The target was a DUF6197 family protein from Actinomadura rupiterrae.

Target sequence: MKTSTILDRAADHLSKYGWIKGFLYSPGMSEPLDRRPCCLIGALNCAETGTPKRFGSDAPLEALARHLDLDGDDAVDSRLLNWNDSDARTEEDVLAALRETAATEREAGR

Starting minibinder sequence: GIFYNAIDYFIKSLKNEAFYKKPEDFYYGFDLIEEFYERGADKEKVRKALEILAEKAKEHGNQEVYEKSLELLKKVQ

In silico complex, binder last:
């Protein structure tokens, strides 16, 4: 599956089920994990792997970090989770990042 | 590679009592810790996560997850 497709599917997932801070998937709900509000990483997991219980590849994470200019020595997942959980962060920010990164990756043939 | 530091984020979730509302949440917790271990997360942090989950499973009467957590804890040593 191309990186651009994964990123677009993650945005579709968040639009449908909601976005949160602080958890991969919203706790304490009756819905299956893949039908609950989730953070950026939870949406990418579902989009790439088809299950909320597995982690996807690095490619979508690296593309997002590059788009968001989140350079650093920390692992890419930590940099993205810190960005996701920032006090100022909104669902609109996350959806825009996913869609814009997907467009960039698609133009590059990824 | 991608979850070197994400385990700290998950440990914070495991400490939150809201995490443990349904029996399924204990199995989700175990499965994800196991994924962290298989992906090469810091062994000390994997052990900490398992200790928290085991304690919560015991408190909530989830014997199966309690035993699974202790079994994996032996492997991480």

All structures and effects on binding described here were computed by a prediction model, not measured in the laboratory.

## Mutant 1: F3I

F3I put a smaller, branched side chain in the binder's N-terminal loop, where the phenylalanine had rested against target F55. Predicted binding was essentially unchanged, so the starting design remained the current lead. The isoleucine touched target F55 and D77, while binder I2 lost target L61. An aromatic ring seemed unnecessary here.

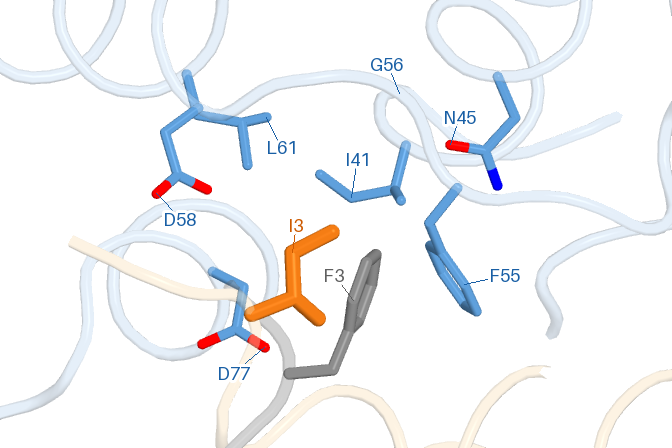
F3I near target F55, L61 and D77, with the old side chain in gray, the new one in orange and target residues in blue. These views use one predicted model apiece and draw its polar contacts as dashes; a bond that most other predictions lack is treated as absent in the text.

## Mutant 2: N5G

In the binder's first helix, N5G removed a side chain that had packed against target S78 and hydrogen-bonded to it. The calculation favored this mutant, which became the current lead. The glycine bonded to target D77 through its backbone, suggesting that losing the side chain let the main chain approach the target more closely.

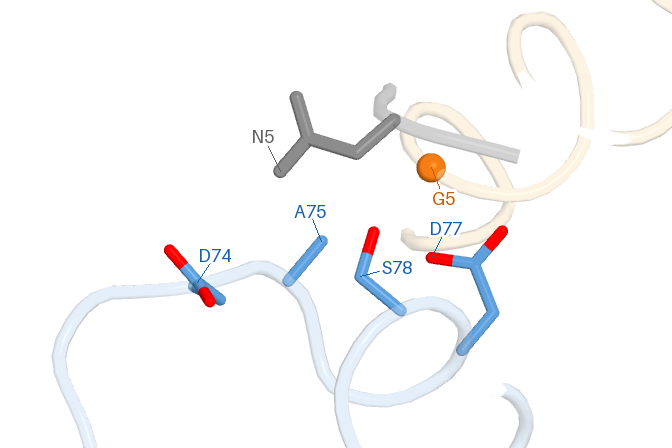
N5G beside target D77 and S78.

## Mutant 3: N16F and E35I

Two polar binder residues became hydrophobic. N16, in a loop, had touched target F23, while E35, in the third helix, had lain against target R54 and F55 and hydrogen-bonded to the F55 backbone. The pair ranked far lower and was dropped. The binder could not be placed reliably, so neither new contacts nor individual blame could be assigned.

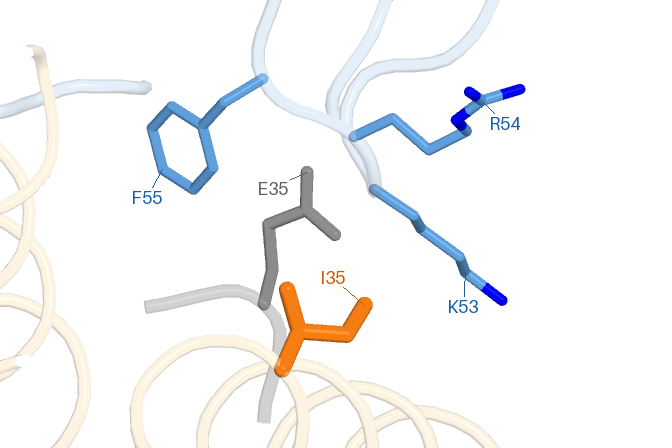
E35I with target K53, R54 and F55.

## Mutant 4: F3I and F19Q

F3I returned alongside F19Q in the binder's second helix. F3 had contacted target F55, whereas F19 had only grazed target P27. The mutant ranked about level with the current lead and was not kept. Both replacements reproduced the old contacts, which probably explained why so little changed.

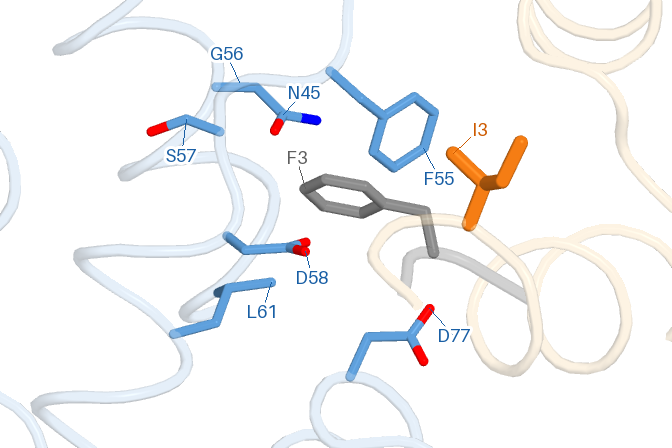
F3I among target F55, L61 and D77.

## Mutant 5: F3Y

F3Y added a hydroxyl to the binder ring that sat against target F55. The calculation had no real preference, and the current lead stayed. The tyrosine gave up F55 and merely brushed target D77, implying that the packing from position 3 contributed little.

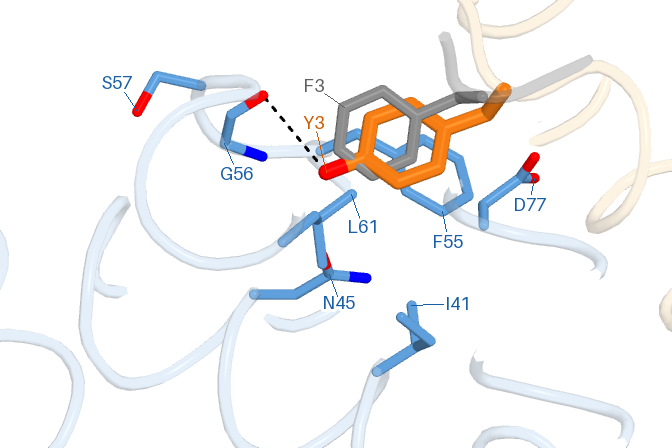
F3Y near target F55 and D77.

## Mutant 6: Y9Q and E35R

Y9Q replaced a first-helix tyrosine nestled among target G22, F23, L24, L81 and D85, with hydrogen bonds to D85 and the backbone of G22 and F23. E35R reversed the binder's charge beside target R54 and F55. This was a much poorer predicted binder and was discarded. No dependable bound arrangement emerged. Losing the well-connected ring and putting a positive charge near target R54 were both plausible causes.

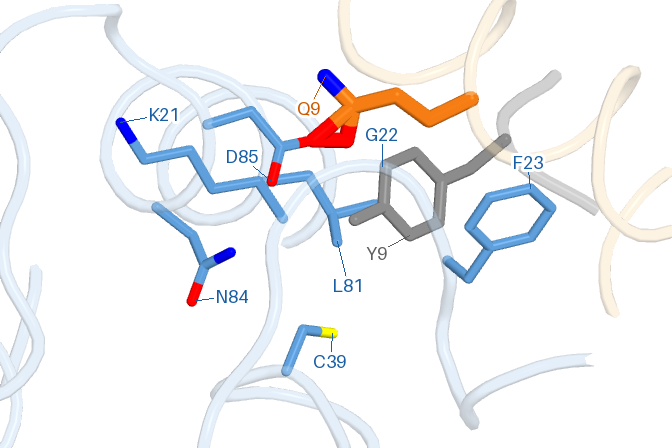
Y9Q amid target G22, F23, L81 and D85.

## Mutant 7: E35V and F36L

These substitutions shrank neighbors in the binder's third helix. Both had leaned on target F55, with E35 also bonding to its backbone and touching target R54. Together they were predicted to weaken binding, and neither was retained. The leucine still packed against F55, but the valine scarcely reached it and lost the hydrogen bond and R54. Those losses may have outweighed any benefit from binder K22 no longer lying near the like-charged target R36.

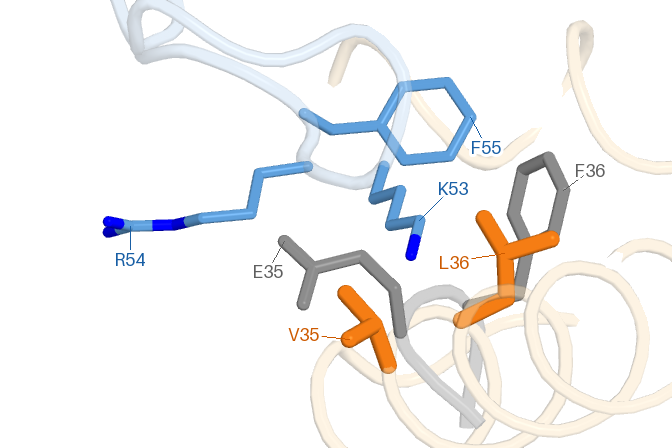
E35V and F36L facing target K53, R54 and F55.

## Mutant 8: Y4E and K22V

Y4E made an acid of a first-helix residue that had touched target A75. K22V removed a binder loop lysine that had hydrogen-bonded to the backbone of target S30 while sitting close to target R36. The mutant ranked far higher and became the current lead. E4 kept A75 and added a backbone hydrogen bond to target D77, V22 settled against target G28, and binder Y28 picked up target Y25. Relief of lysine–arginine repulsion was a likely contributor, although this pair alone could not apportion credit.

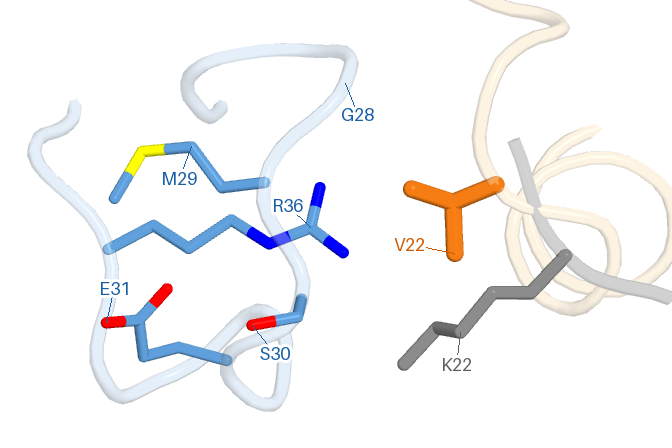
K22V near target G28, S30 and R36.

## Mutant 9: V22K

V22K restored the binder's lysine where the valine had contacted target G28, leaving E4 in place. The reversal was strongly disfavored, so valine stayed. The lysine regained its bond to the target S30 backbone and its proximity to target R36. This single substitution showed that position 22 mattered in its own right, presumably because the hydrogen bond could not pay for bringing positive charges together.

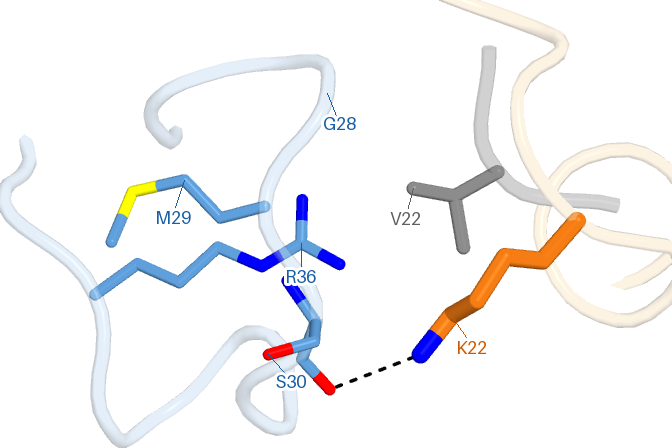
V22K alongside target G28, S30 and R36.

## Mutant 10: G5Q and S13V

Both substitutions lay in the binder's first helix, where the G5 backbone had bonded to target D77 and S78, and S13 had touched target F23. Predicted binding weakened sharply, and the current lead held. The valine kept F23. The glutamine contacted target D74, A75 and S78, hydrogen-bonding to the latter two, and binder D25 gained a bond to the target G28 backbone. However, binder E4 lost target A75, and binder A6 lost both target F55 and its backbone bond to D77. The larger residue at position 5 may have wedged the helix away.

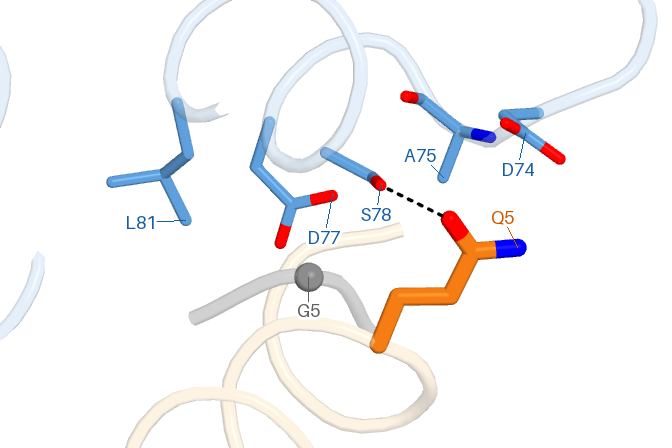
G5Q with target D74, A75, D77 and S78.

## Mutant 11: Y28Q and E35D

In the binder's third helix, Y28Q removed a ring lying against target Y25, L33 and K53. E35D shortened an acid that had packed against target R54 and F55, forming a salt bridge to the former and a hydrogen bond to the latter's backbone. The mutant ranked far below the current lead and was set aside. The glutamine lost Y25, and the aspartate kept its polar interactions but no longer packed against F55. Glutamate's extra methylene may have mattered, though the two effects were not separated.

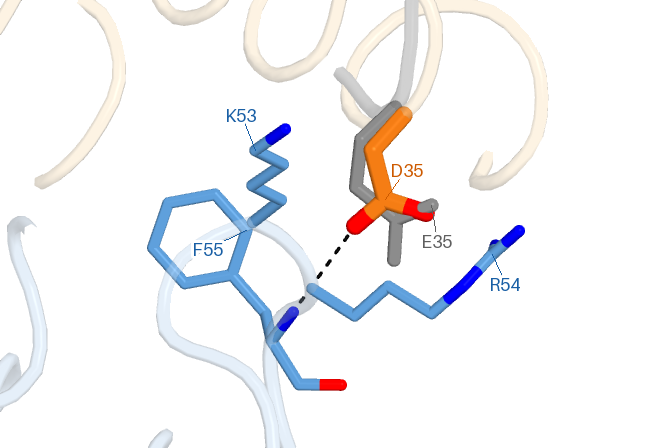
E35D next to target K53, R54 and F55.

## Mutant 12: G1K and F19M

G1K altered the binder's N-terminal residue, whose backbone had bonded to target D58, and F19M replaced the second-helix ring that skimmed target P27. The result was a better predicted binder, and both substitutions were carried forward. The lysine only brushed target A75, whereas the methionine fitted against target F23 and P27, and binder D25 gained a bond to the target G28 backbone. A flexible side chain may have suited the surface near P27, but either substitution could have supplied the gain.

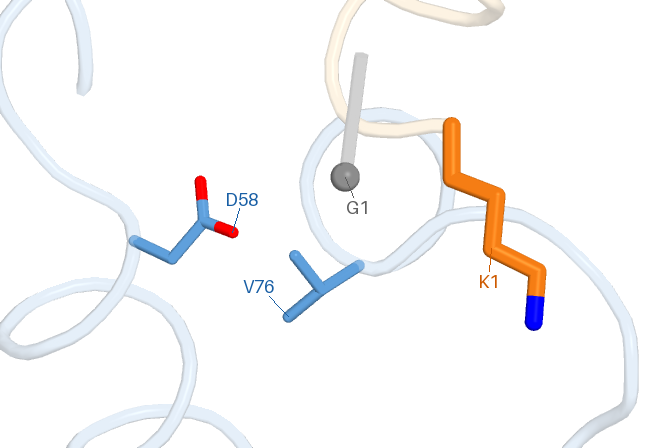
G1K near target D58 and V76.

## Mutant 13: E4R and D25A

Two binder acids were replaced. E4 had made glancing contact with target A75, D77 and S78, while D25, in the third helix, had formed a salt bridge with target R36 and bonded to the G28 backbone. The calculation heavily disfavored the pair, leaving the current lead unchanged. The arginine remained peripheral, the alanine held no consistent contact, and binder M19 lost target P27. The missing salt bridge was the most obvious candidate, although the charge reversal could also have hurt.

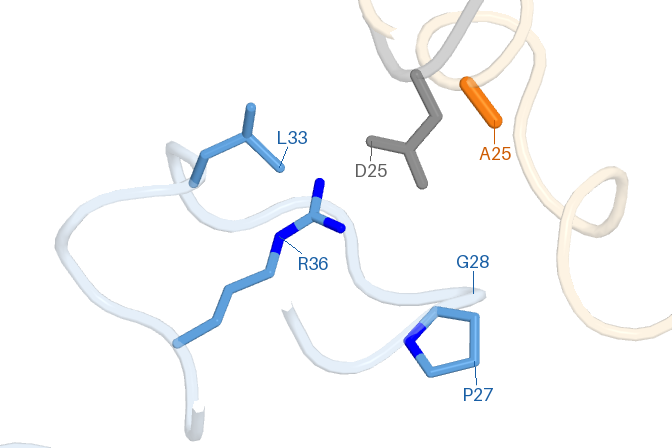
D25A with target P27, G28 and R36.

## Mutant 14: F3W and Y28L

F3W enlarged the binder loop residue on target F55, and Y28L trimmed the third-helix residue on target Y25 and L33. Binding was predicted to be much weaker, and the mutant was rejected. The tryptophan kept F55 and reached target L61, while the leucine retained only L33. These contacts did not clearly explain so large a drop, though tryptophan's bulk or leucine's shape might have fitted poorly.

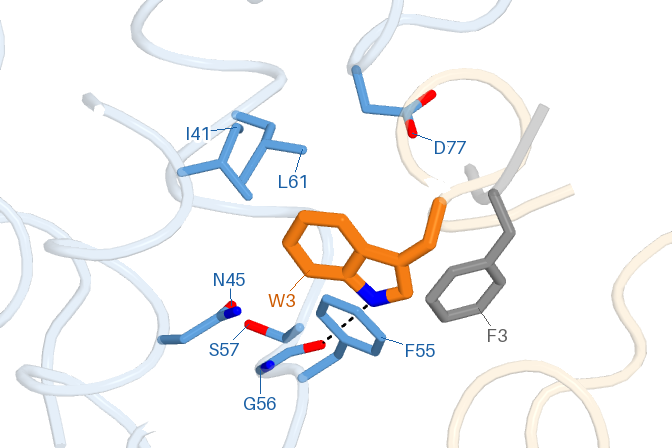
F3W beside target F55 and L61.

## Mutant 15: G5Y

G5Y placed a large ring where the binder's first helix had bonded to target D77 through its backbone. It ranked much lower, so glycine was retained. The tyrosine spread across target D77, S78 and L81, but the backbone bond disappeared. As with asparagine and glutamine, side-chain contacts here seemed a poor exchange for close approach of the main chain.

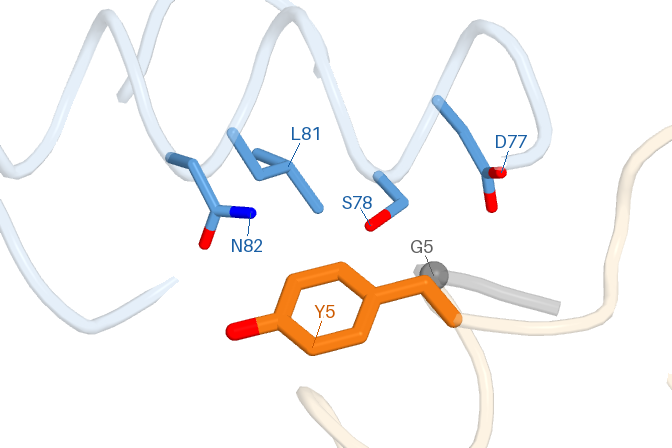
G5Y among target D77, S78 and L81.

## Mutant 16: F10L and D31P

F10L changed a first-helix binder residue in marginal contact with target L24. D31P replaced a third-helix acid that had packed against target K53 and formed a salt bridge with it. This far poorer predicted binder was not pursued. The leucine had no stable partner, and the proline touched K53 without pairing with its charge. Binder K12 gained a bond to the target G22 backbone, but binder Y9 lost its bond to target F23, and binder E35 its packing on target R54. Proline, which lacks a backbone amide hydrogen, may have distorted the helix, though F10L could have contributed.

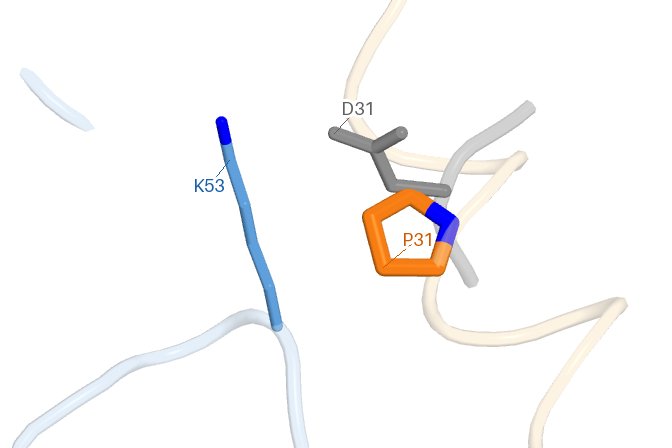
D31P opposite target K53.

## Mutant 17: F3L and Y28A

Two binder aromatics became smaller aliphatic residues: F3, which had contacted target F55, and Y28, which had rested on target Y25 and L33. The substitutions were predicted to strengthen binding, and the mutant became the current lead. The leucine kept F55 and the alanine kept only L33, so no new contact explained the gain. Alanine's preference for helices might have helped, but neither substitution was tested alone. Target Y25 appeared dispensable, making its loss an unlikely sole cause of the drops involving Y28Q and Y28L.

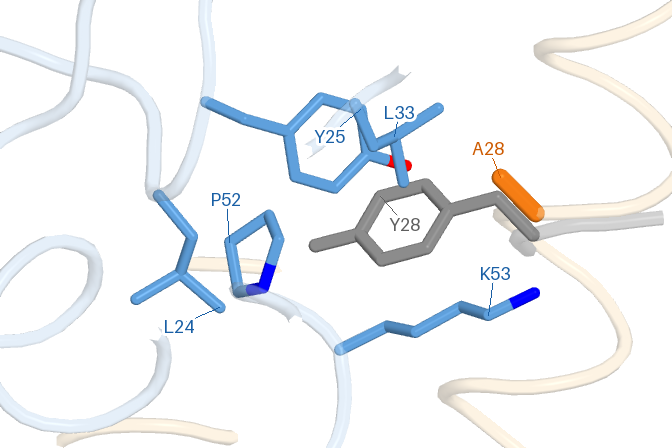
Y28A near target Y25, L33 and K53.

## The final design

Mutant 17 was the best design overall and ranked far above the start, carrying G1K, F3L, Y4E, N5G, F19M, K22V and Y28A.

Final sequence: KILEGAIDYFIKSLKNEAMYKVPEDFYAGFDLIEEFYERGADKEKVRKALEILAEKAKEHGNQEVYEKSLELLKKVQ

Its interface was predicted with confidence, and in this model binder K1 formed a salt bridge with target D58.

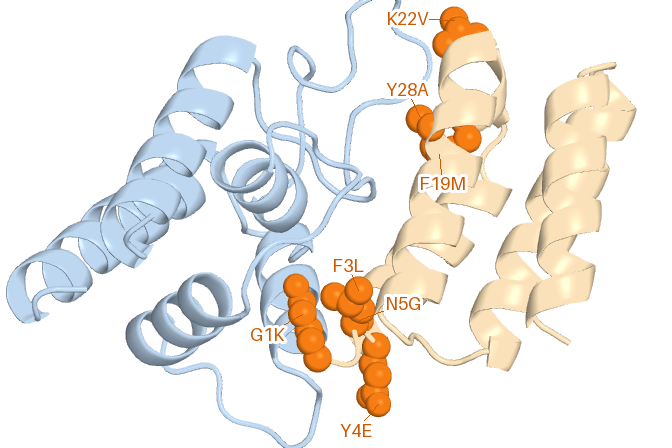
The whole final complex, with the target in pale blue, the binder in pale orange and side chains that differ from the start as orange spheres.

## What this target wants from a binder

The clearest predicted preferences, each isolated by a single substitution, were glycine at binder position 5, allowing backbone bonds to target D77 and S78, and neutral valine over lysine at position 22, near target G28 and R36.

The favored designs also engaged two target phenylalanines. Around target F23 lay binder Y9, with its ring packing and hydrogen bonds, supported by S13, N16 and M19. Around target F55 lay binder A6, L32, E35, F36 and R39. Binder acids met the target's basic residues, with D25 at R36, D31 at K53 and a full-length glutamate at position 35 beside R54. Every mutant replacing binder Y9, D25, D31 or E35 ranked lower, although each included a second substitution.

Binder position 3 tolerated phenylalanine, isoleucine and tyrosine, and leucine there was favored together with alanine at 28, as was lysine at 1 together with methionine at 19. The predictions argued against side-chain bulk at position 5 and positive charge near target R36 and, less certainly, against tryptophan at 3, glutamine or leucine at 28, and proline within the third helix.